Student: The target is a DUF2059 domain-containing protein from unclassified Sphingopyxis: MPGWKSALLGLALVAAPASAMAQAAEPAVQPSADRLAAAQRVMGALMPEEQRDAMIEQMISALMANMVEGVKRGLGADTRLARSEAGPVFDRFVKRQEALAIAQLKTELPAMIDAMARAYARRFSAEQLDEMHAFFRTPTGQLYVRESMNIMADPDVAAWQRNSMAKSMEKMPAEMKLLVDELEKAFGPPAKEKDA

The starting minibinder is: MSSSVLDRLRKFFSKFDDDDSVSSFAATQITPLILAYLLINLKIRREKNGDDDDDEEEEEALKELTEFVEEEFSKSLEKLVKSLLAKKFAI

This is the structural model for those sequences.
Amino acid sequence: MPGWKSALLGLALVAAPASAMAQAAEPAVQPSADRLAAAQRVMGALMPEEQRDAMIEQMISALMANMVEGVKRGLGADTRLARSEAGPVFDRFVKRQEALAIAQLKTELPAMIDAMARAYARRFSAEQLDEMHAFFRTPTGQLYVRESMNIMADPDVAAWQRNSMAKSMEKMPAEMKLLVDELEKAFGPPAKEKDA
Amino acid sequence: MSSSVLDRLRKFFSKFDDDDSVSSFAATQITPLILAYLLINLKIRREKNGDDDDDEEEEEALKELTEFVEEEFSKSLEKLVKSLLAKKFAI
């Protein structure tokens, strides 16, 4: 699961070396039932079952909003594209994609949580996991659980994400222009080429 | 011609199959949305120009391109969402 190495590295520095987690090739050792049960309690504190649907909806809606903002930036210099009658159709397409992603992730989340519980159970003793669980039950731990989702929505984090998106778009403007030109040539309004 | 465009799109997106950086996800998600917007715009403009020649081969190619772009967005979004959820659990 690449692209999030700093989050994994931070956890590994607290709990286990990242290289130990990267032992590939061989099947994962099954943790003891006691460790697994303790890890499951930790996962339940991090994402309480009653909050899972709301968290998924909020996260995906925020991601979609950021992506639509990126589209507007990519189209903004070309006003013939930005003002087209395609806007309402595109809005419905975006809403449809958002709904599909929400529905799919709701069905997949339990398996993901179970995999994370097994990963924790391999790396921490039941006593260590119960220490983690006890922290998340404190007032500070409860605040952390609620606020951790809001950190990704923080204006400074969002600005970094938008800047990273802009840098990615800088890398591709020539290829993107070629694709746009090919689409206009193939499907744009002018001449008929029935027999070509 | 429509087949060539689809092949170029496949080649373009294949560059990111093994790249899970945040920058790569942004490129593979914003790009399909821009392409979807353009395809919608092109379809509307073709209908409005009063061209009475509806090439069935071009209509099918446009449908295939639209479906490809939608699928690429869905795949990339799924990868991004799963990556972000894993980071939440990796405290």
């Amino acid at each position: 699961m690449p692209g999030w190495k700093s989050a994994l590295l931070g956890l590994a520095l607290v709990a286990a070396p990242a290289s130990a987690m990267a032992q590939a090739a061989e099947p994962a050792v099954q943790p003891s039932a006691d460790r697994l049960a303790a890890a499951q309690r930790v996962m339940g504190a991090l994402m309480p079952e009653e909050q899972r649907d709301a968290m998924i909806e909020q996260m995906i809606s925020a991601l979609m909003a950021n992506m639509v903002e990126g589209v507007k930036r990519g189209l903004g210099a070309d006003t013939r594209l930005a003002r087209s009658e395609a806007g309402p159709v595109f809005d419905r397409f975006v809403k449809r994609q958002e709904a599909l992603a929400i529905a799919q992730l709701k069905t997949e989340l339990p398996a993901m949580i179970d995999a994370m519980a097994r990963a924790y159970a391999r790396r921490f003793s039941a006593e260590q996991l119960d220490e983690m669980h006890a922290f998340f039950r404190t007032p500070t731990g409860q605040l952390y659980v609620r606020e951790s989702m809001n950190i990704m929505a923080d204006p400074d984090v969002a600005a970094w994400q938008r800047n990273s998106m802009a840098k990615s778009m800088e890398k591709m403007p020539a290829e993107m222009k070629l694709l746009v030109d090919e689409l206009e040539k193939a499907f744009g309004p002018p001449a008929k080429e029935k027999d070509a | 011609m429509s087949s060539s465009v689809l092949d170029r799109l496949r080649k373009f997106f294949s560059k990111f199959d093994d790249d899970d950086s945040v920058s790569s996800f942004a490129a593979t998600q914003i790009t399909p949305l821009i392409l979807a917007y353009l395809l919608i715009n092109l379809k509307i403009r073709r209908e409005k120009n009063g061209d009475d020649d509806d090439d069935e081969e071009e209509e099918e190619a446009l449908k295939e391109l639209t479906e490809f772009v939608e699928e690429e967005f869905s795949k990339s979004l799924e990868k991004l969402v799963k990556s972000l959820l894993a980071k939440k659990f990796a405290i």

Tutor: All structures and binding effects here are computed, not measured.

Student: Rate tryptophan in place of Ser23, tryptophan in place of Leu85 and isoleucine in place of Phe89. Binder Leu85 touches target Met59, Leu105 and Met112; Phe89 contacts a greasy pocket and Tyr120; Ser23 has no steady partner.

Tutor: They hurt predicted binding. Both tryptophans add contacts, but Ile89 keeps only target Met47 and Met116, probably underfilling the pocket.

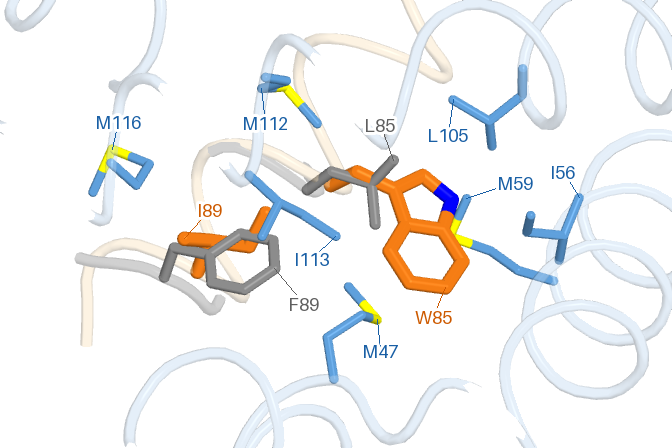
Tryptophan replacing Leu85 and isoleucine replacing Phe89 near Met47 and Met116, with old side chains gray, new ones orange and target residues blue. Only one of the repeated predictions is pictured each time, with dashes for its possible hydrogen bonds; the text follows the consensus of the predictions, so the two can differ.

Student: Does the binder attach better with arginine in place of Phe12, lysine in place of Tyr37 and Ala90, and tryptophan in place of Leu85? Phe12 touches target Met172 and Leu179, Tyr37 touches Leu75 and Phe90, and Ala90 grazes Tyr120.

Tutor: No, far less well in prediction, with no reliable pose. Charges probably suit those greasy patches poorly.

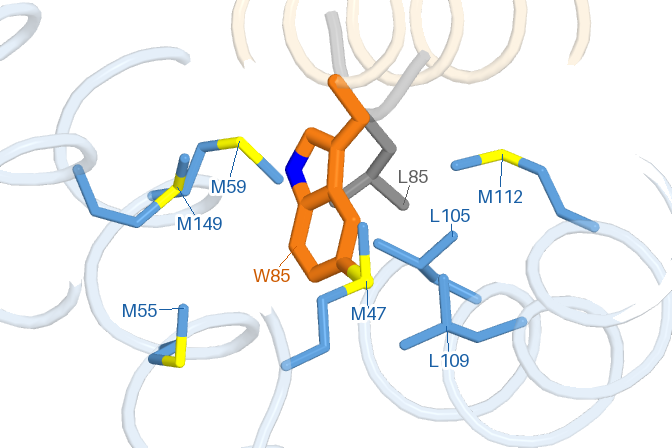
Tryptophan replacing Leu85, near target Met59 and Leu105.

Student: Categorise valine in place of Asp20, leucine in place of Arg46, arginine in place of Glu78 and methionine in place of Ile91. Asp20 lacks steady partners; the others meet target Phe187, Gln104 and Phe136, respectively.

Tutor: Predicted affinity-reducing. The pose shifts, Leu46 loses Phe187, and Met91 merely grazes target Tyr144, perhaps loosening the binder's end.

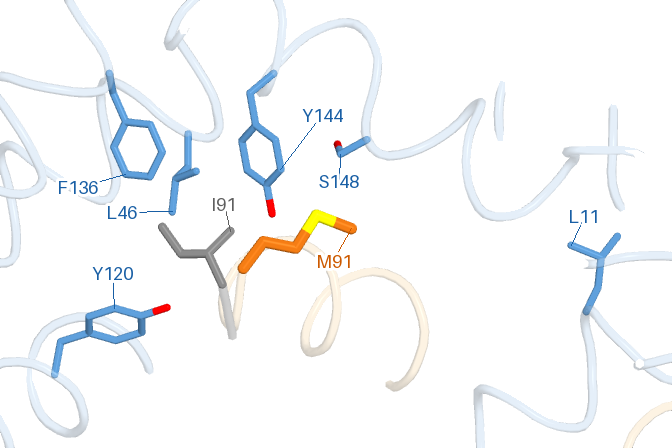
Methionine replacing Ile91, near target Phe136 and Tyr144.

Student: Does phenylalanine in place of Glu58, with tyrosine in place of Leu77 and Leu85, improve binding? Glu58 grazes target Phe187; Leu77 touches Met64, Met67 and Ala101.

Tutor: No, predicted binding is worse. Phe58 meets Phe187 and both tyrosines hydrogen-bond to target backbone, so the contacts leave this unexplained.

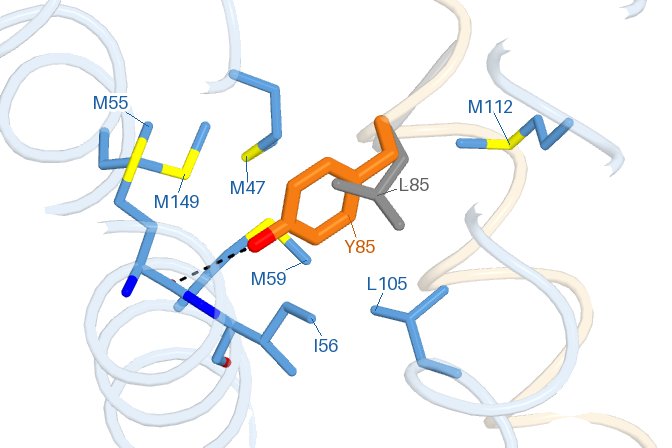
Tyrosine replacing Leu85, near target Met55 and Ile56.

Student: Rate asparagine in place of Leu33, valine in place of Asn41, leucine in place of Ala86 and histidine in place of Phe89. Leu33 touches target Met67, Val71 and Phe90; Asn41 grazes Leu81, and Ala86 grazes Met116.

Tutor: They hurt predicted binding, and the pose moves. Leu86 settles against Met116, but Asn33 loses its predecessor's partners and His89 loses target Met43 and Ile113. Polarity probably costs packing.

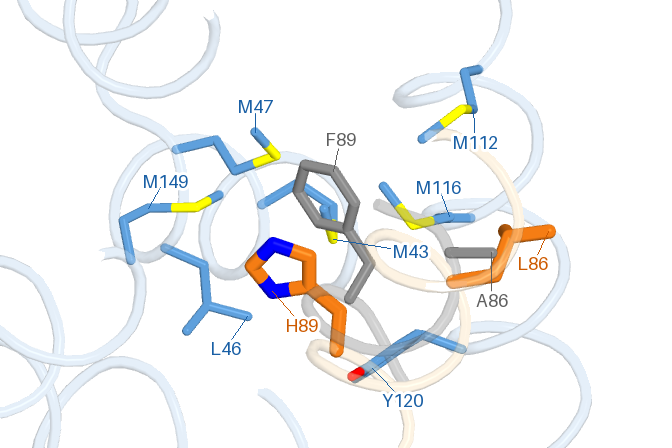
Histidine replacing Phe89 and leucine replacing Ala86, near target Met43 and Met116.

Student: Is attachment better with proline in place of Ala26, phenylalanine in place of Leu35, tyrosine in place of Leu84 and lysine in place of Leu85? The first three lie by target Met165, Met176 and Leu63, respectively.

Tutor: No, predicted attachment is far weaker, without a trustworthy pose. Proline may disrupt the helix, and Lys85 would bring charge into a greasy site.

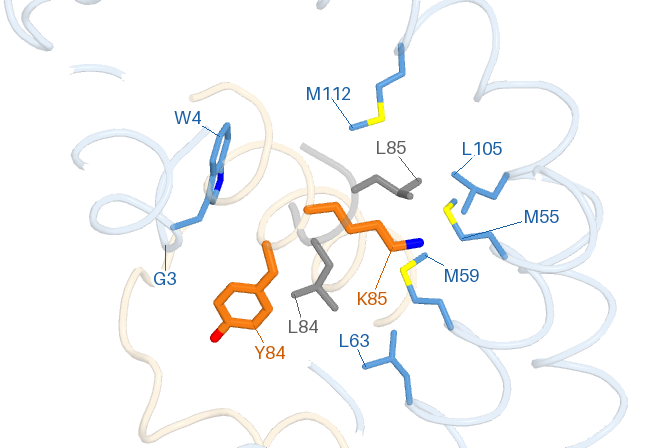
Lysine replacing Leu85 and tyrosine replacing Leu84, overlaid on the parent's pose near target Met59 and Leu63.

Student: Categorise proline in place of Glu70, which touches target Phe93, and methionine in place of Leu85.

Tutor: Strongly affinity-reducing in prediction; no dependable pose emerges. A helix-breaking proline is the likelier culprit, though neither mutation appears alone.

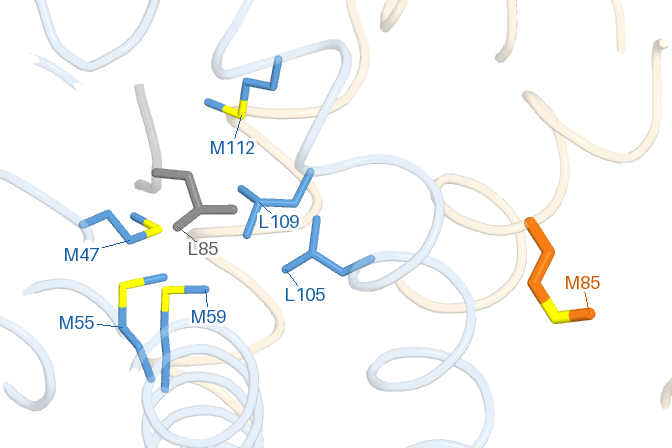
Methionine replacing Leu85, overlaid on the parent's pose near target Leu105 and Met112.

Student: Does binding improve with tryptophan in place of Phe12, proline in place of Arg46 and glutamine in place of Asp53? Only Asp53 lacks steady contacts.

Tutor: No, computed binding falls. The pose shifts, Trp12 trades target Met172 and Leu179 for Glu175, and Pro46 loses Phe187. Lost hydrophobic packing may be responsible.

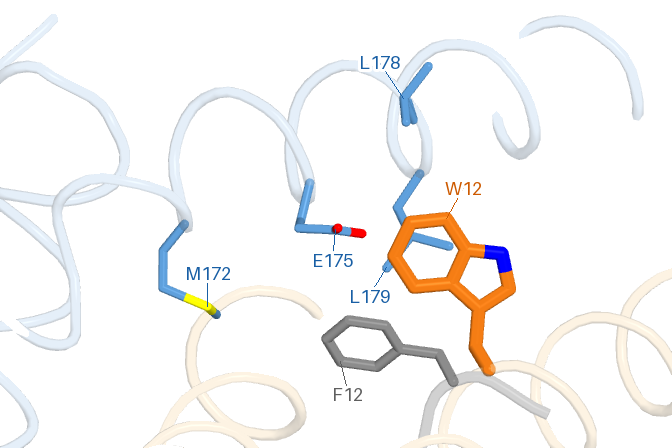
Tryptophan replacing Phe12, near target Glu175 and Leu179.

Student: Rate proline in place of Val22, alanine in place of Thr31, isoleucine in place of Leu35 and phenylalanine in place of Leu77. Val22 lacks steady partners; Thr31 and Leu35 touch target Met176.

Tutor: They help predicted binding, so this design becomes the parent. The Met176 contacts remain, and Phe77 adds target Ile60 and Leu63. Its ring may fill the site without tyrosine's polar hydroxyl, though any of these mutations could contribute.

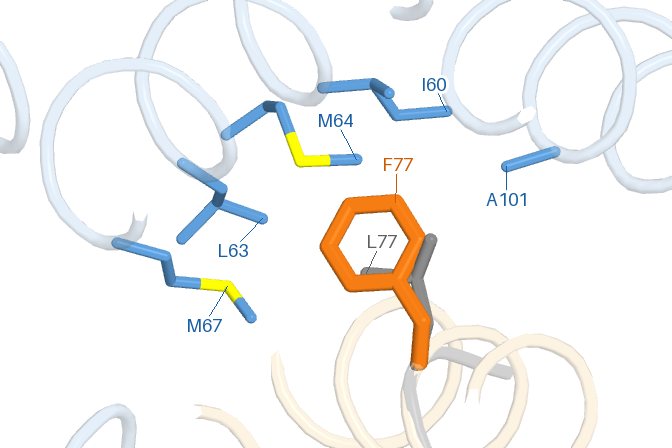
Phenylalanine replacing Leu77, near target Ile60, Leu63 and Met64.

Student: Does it attach better with lysine in place of Arg8 and arginine in place of Leu65? Arg8 salt-bridges target Glu182; Leu65 touches Phe187.

Tutor: No, far less well in prediction. Both contacts survive, leaving the size of the drop unexplained, although charge beside Phe187 may be unfavorable.

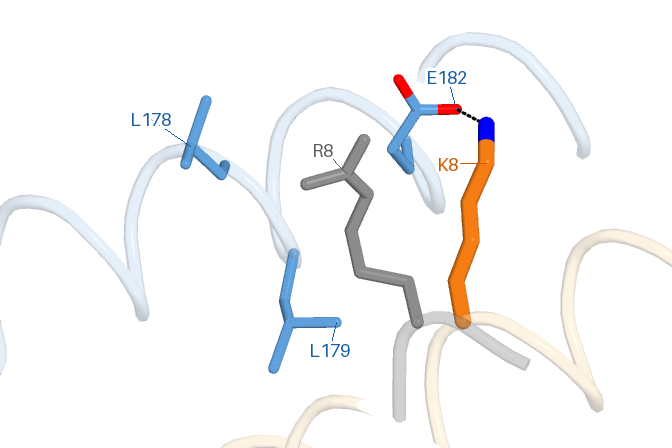
Lysine replacing Arg8, near target Glu182.

Student: Categorise valine in place of Phe12, tyrosine in place of Phe25, aspartate in place of Phe77 and phenylalanine in place of Leu84. Phe25 touches target Ala15, and Leu84 still meets Leu63.

Tutor: Sharply affinity-reducing in prediction, with no credible pose. Asp77 would bury a charge, and Val12 offers less greasy surface.

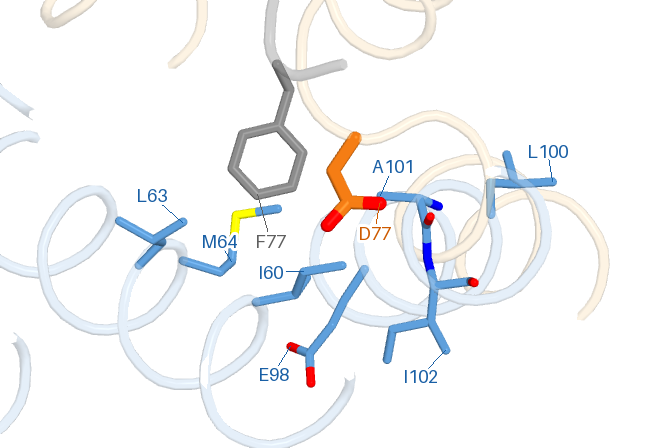
Aspartate replacing Phe77, overlaid on the parent's pose near target Ile60 and Met64.

Student: Do histidine in place of Ser23 and aspartate in place of Leu65 improve binding? Ser23's backbone now hydrogen-bonds to target Ser168.

Tutor: No, modelled binding drops. His23 reaches target Lys171, but Asp65 leaves Phe187, again suggesting that charge fits poorly there.

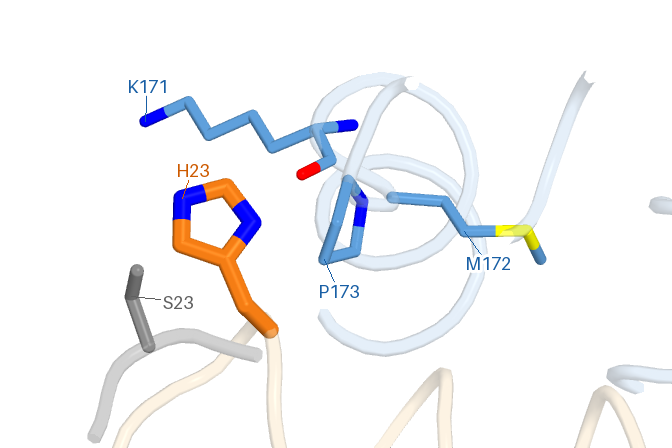
Histidine replacing Ser23 near target Lys171, with the parent overlaid on the new pose.

Student: Rate alanine in place of Val81, valine in place of Leu84 and methionine in place of Lys88. Val81 touches target Ile60 and Leu105; Lys88 touches Met149 and hydrogen-bonds to Ser148.

Tutor: Neutral in prediction, so the parent stays. Ala81 loses Ile60 and Met88 loses hydrogen bonds, while Val84 adds target Met59 and Met152, possibly compensating.

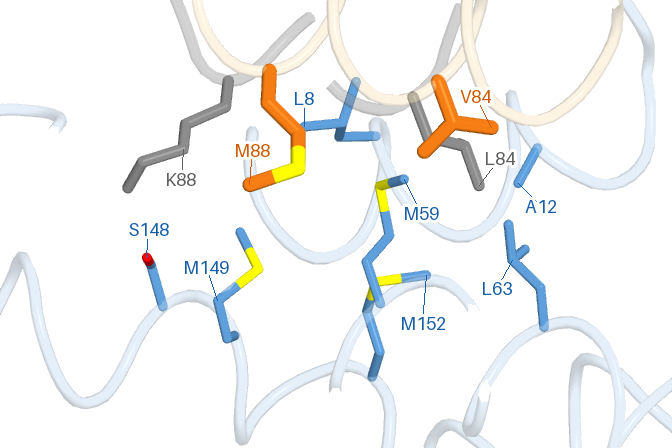
Methionine replacing Lys88 and valine replacing Leu84, near target Ser148 and Met59.

Student: Is attachment better with isoleucine in place of Val5, which touches target Leu183, and threonine in place of Leu84?

Tutor: Yes, it is predicted to attach better and becomes the parent. Ile5 keeps Leu183; Thr84 keeps Leu63 and adds target Met59. A small branched residue may fit well there, but the credit cannot be separated.

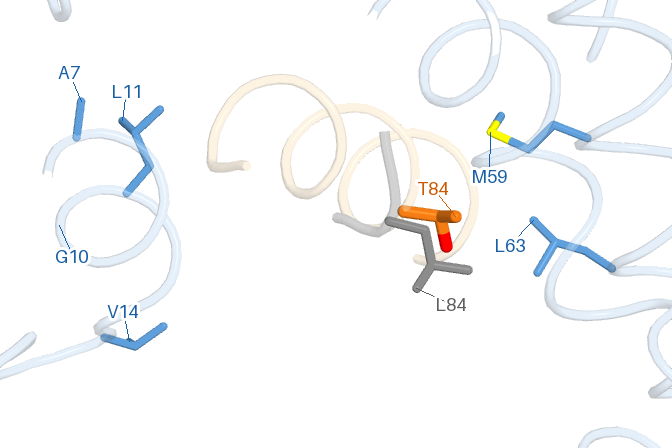
Threonine replacing Leu84, near target Met59 and Leu63.

Student: Categorise phenylalanine in place of Ala26, glutamine in place of Ala36 and leucine in place of Ala86. Ala26 touches target Ser168, Ala36 touches Phe93, and Ala86 grazes Met112 and Met116.

Tutor: Predicted affinity-enhancing, and all three are kept. Phe26 adds target Met169 and Met172, Gln36 retains Phe93, and Leu86 presses against Met112 and Met116. Covering methionines probably helps; Leu86's earlier setback may reflect its companion mutations.

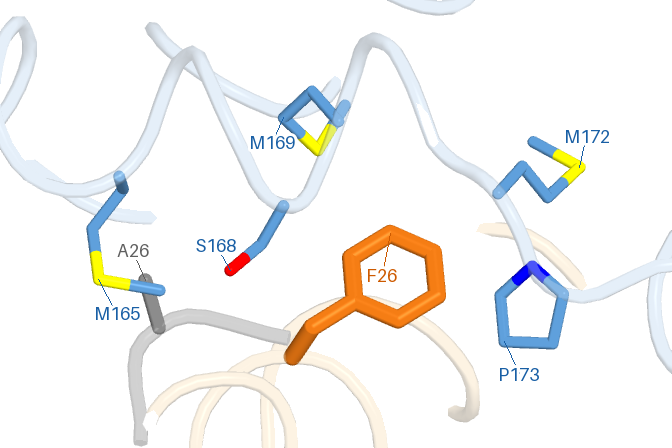
Phenylalanine replacing Ala26, near target Met169 and Met172.

Student: Which design is best overall?

Tutor: This latest one, predicted to bind far better than the start: MSSSILDRLRKFFSKFDDDDSPSSFFATQIAPLIIQYLLINLKIRREKNGDDDDDEEEEEALKELTEFVEEEFSKSFEKLVKSTLLKKFAI

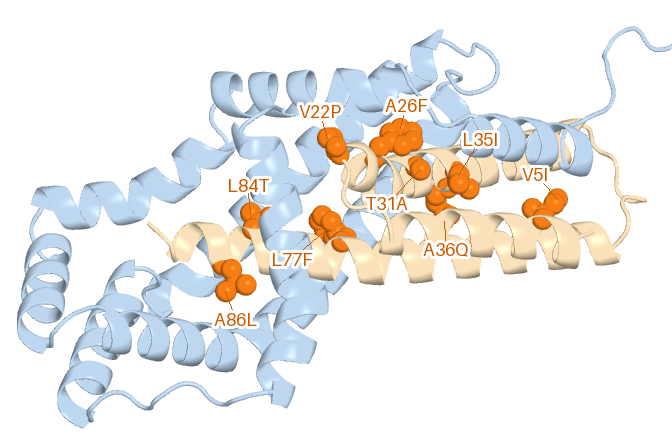
The final complex, with target pale blue, binder pale orange and changed side chains as orange spheres.

Student: What does this target want?

Tutor: The predictions favor hydrophobic side chains against its methionine-rich helices: aromatic rings at binder positions 12, 26, 37, 77 and 89, leucines at 33, 65, 85 and 86, isoleucine at 91, and something small at 84. Binder Arg8, Arg45 and Lys82 supply salt bridges to target Glu182, Glu184 and Glu108.

They disfavor charged or polar residues in the greasy sites, prolines deep within helices, and replacing binder Phe12, Leu85 or Phe89. Mutations always come in groups here, so each preference is an inference.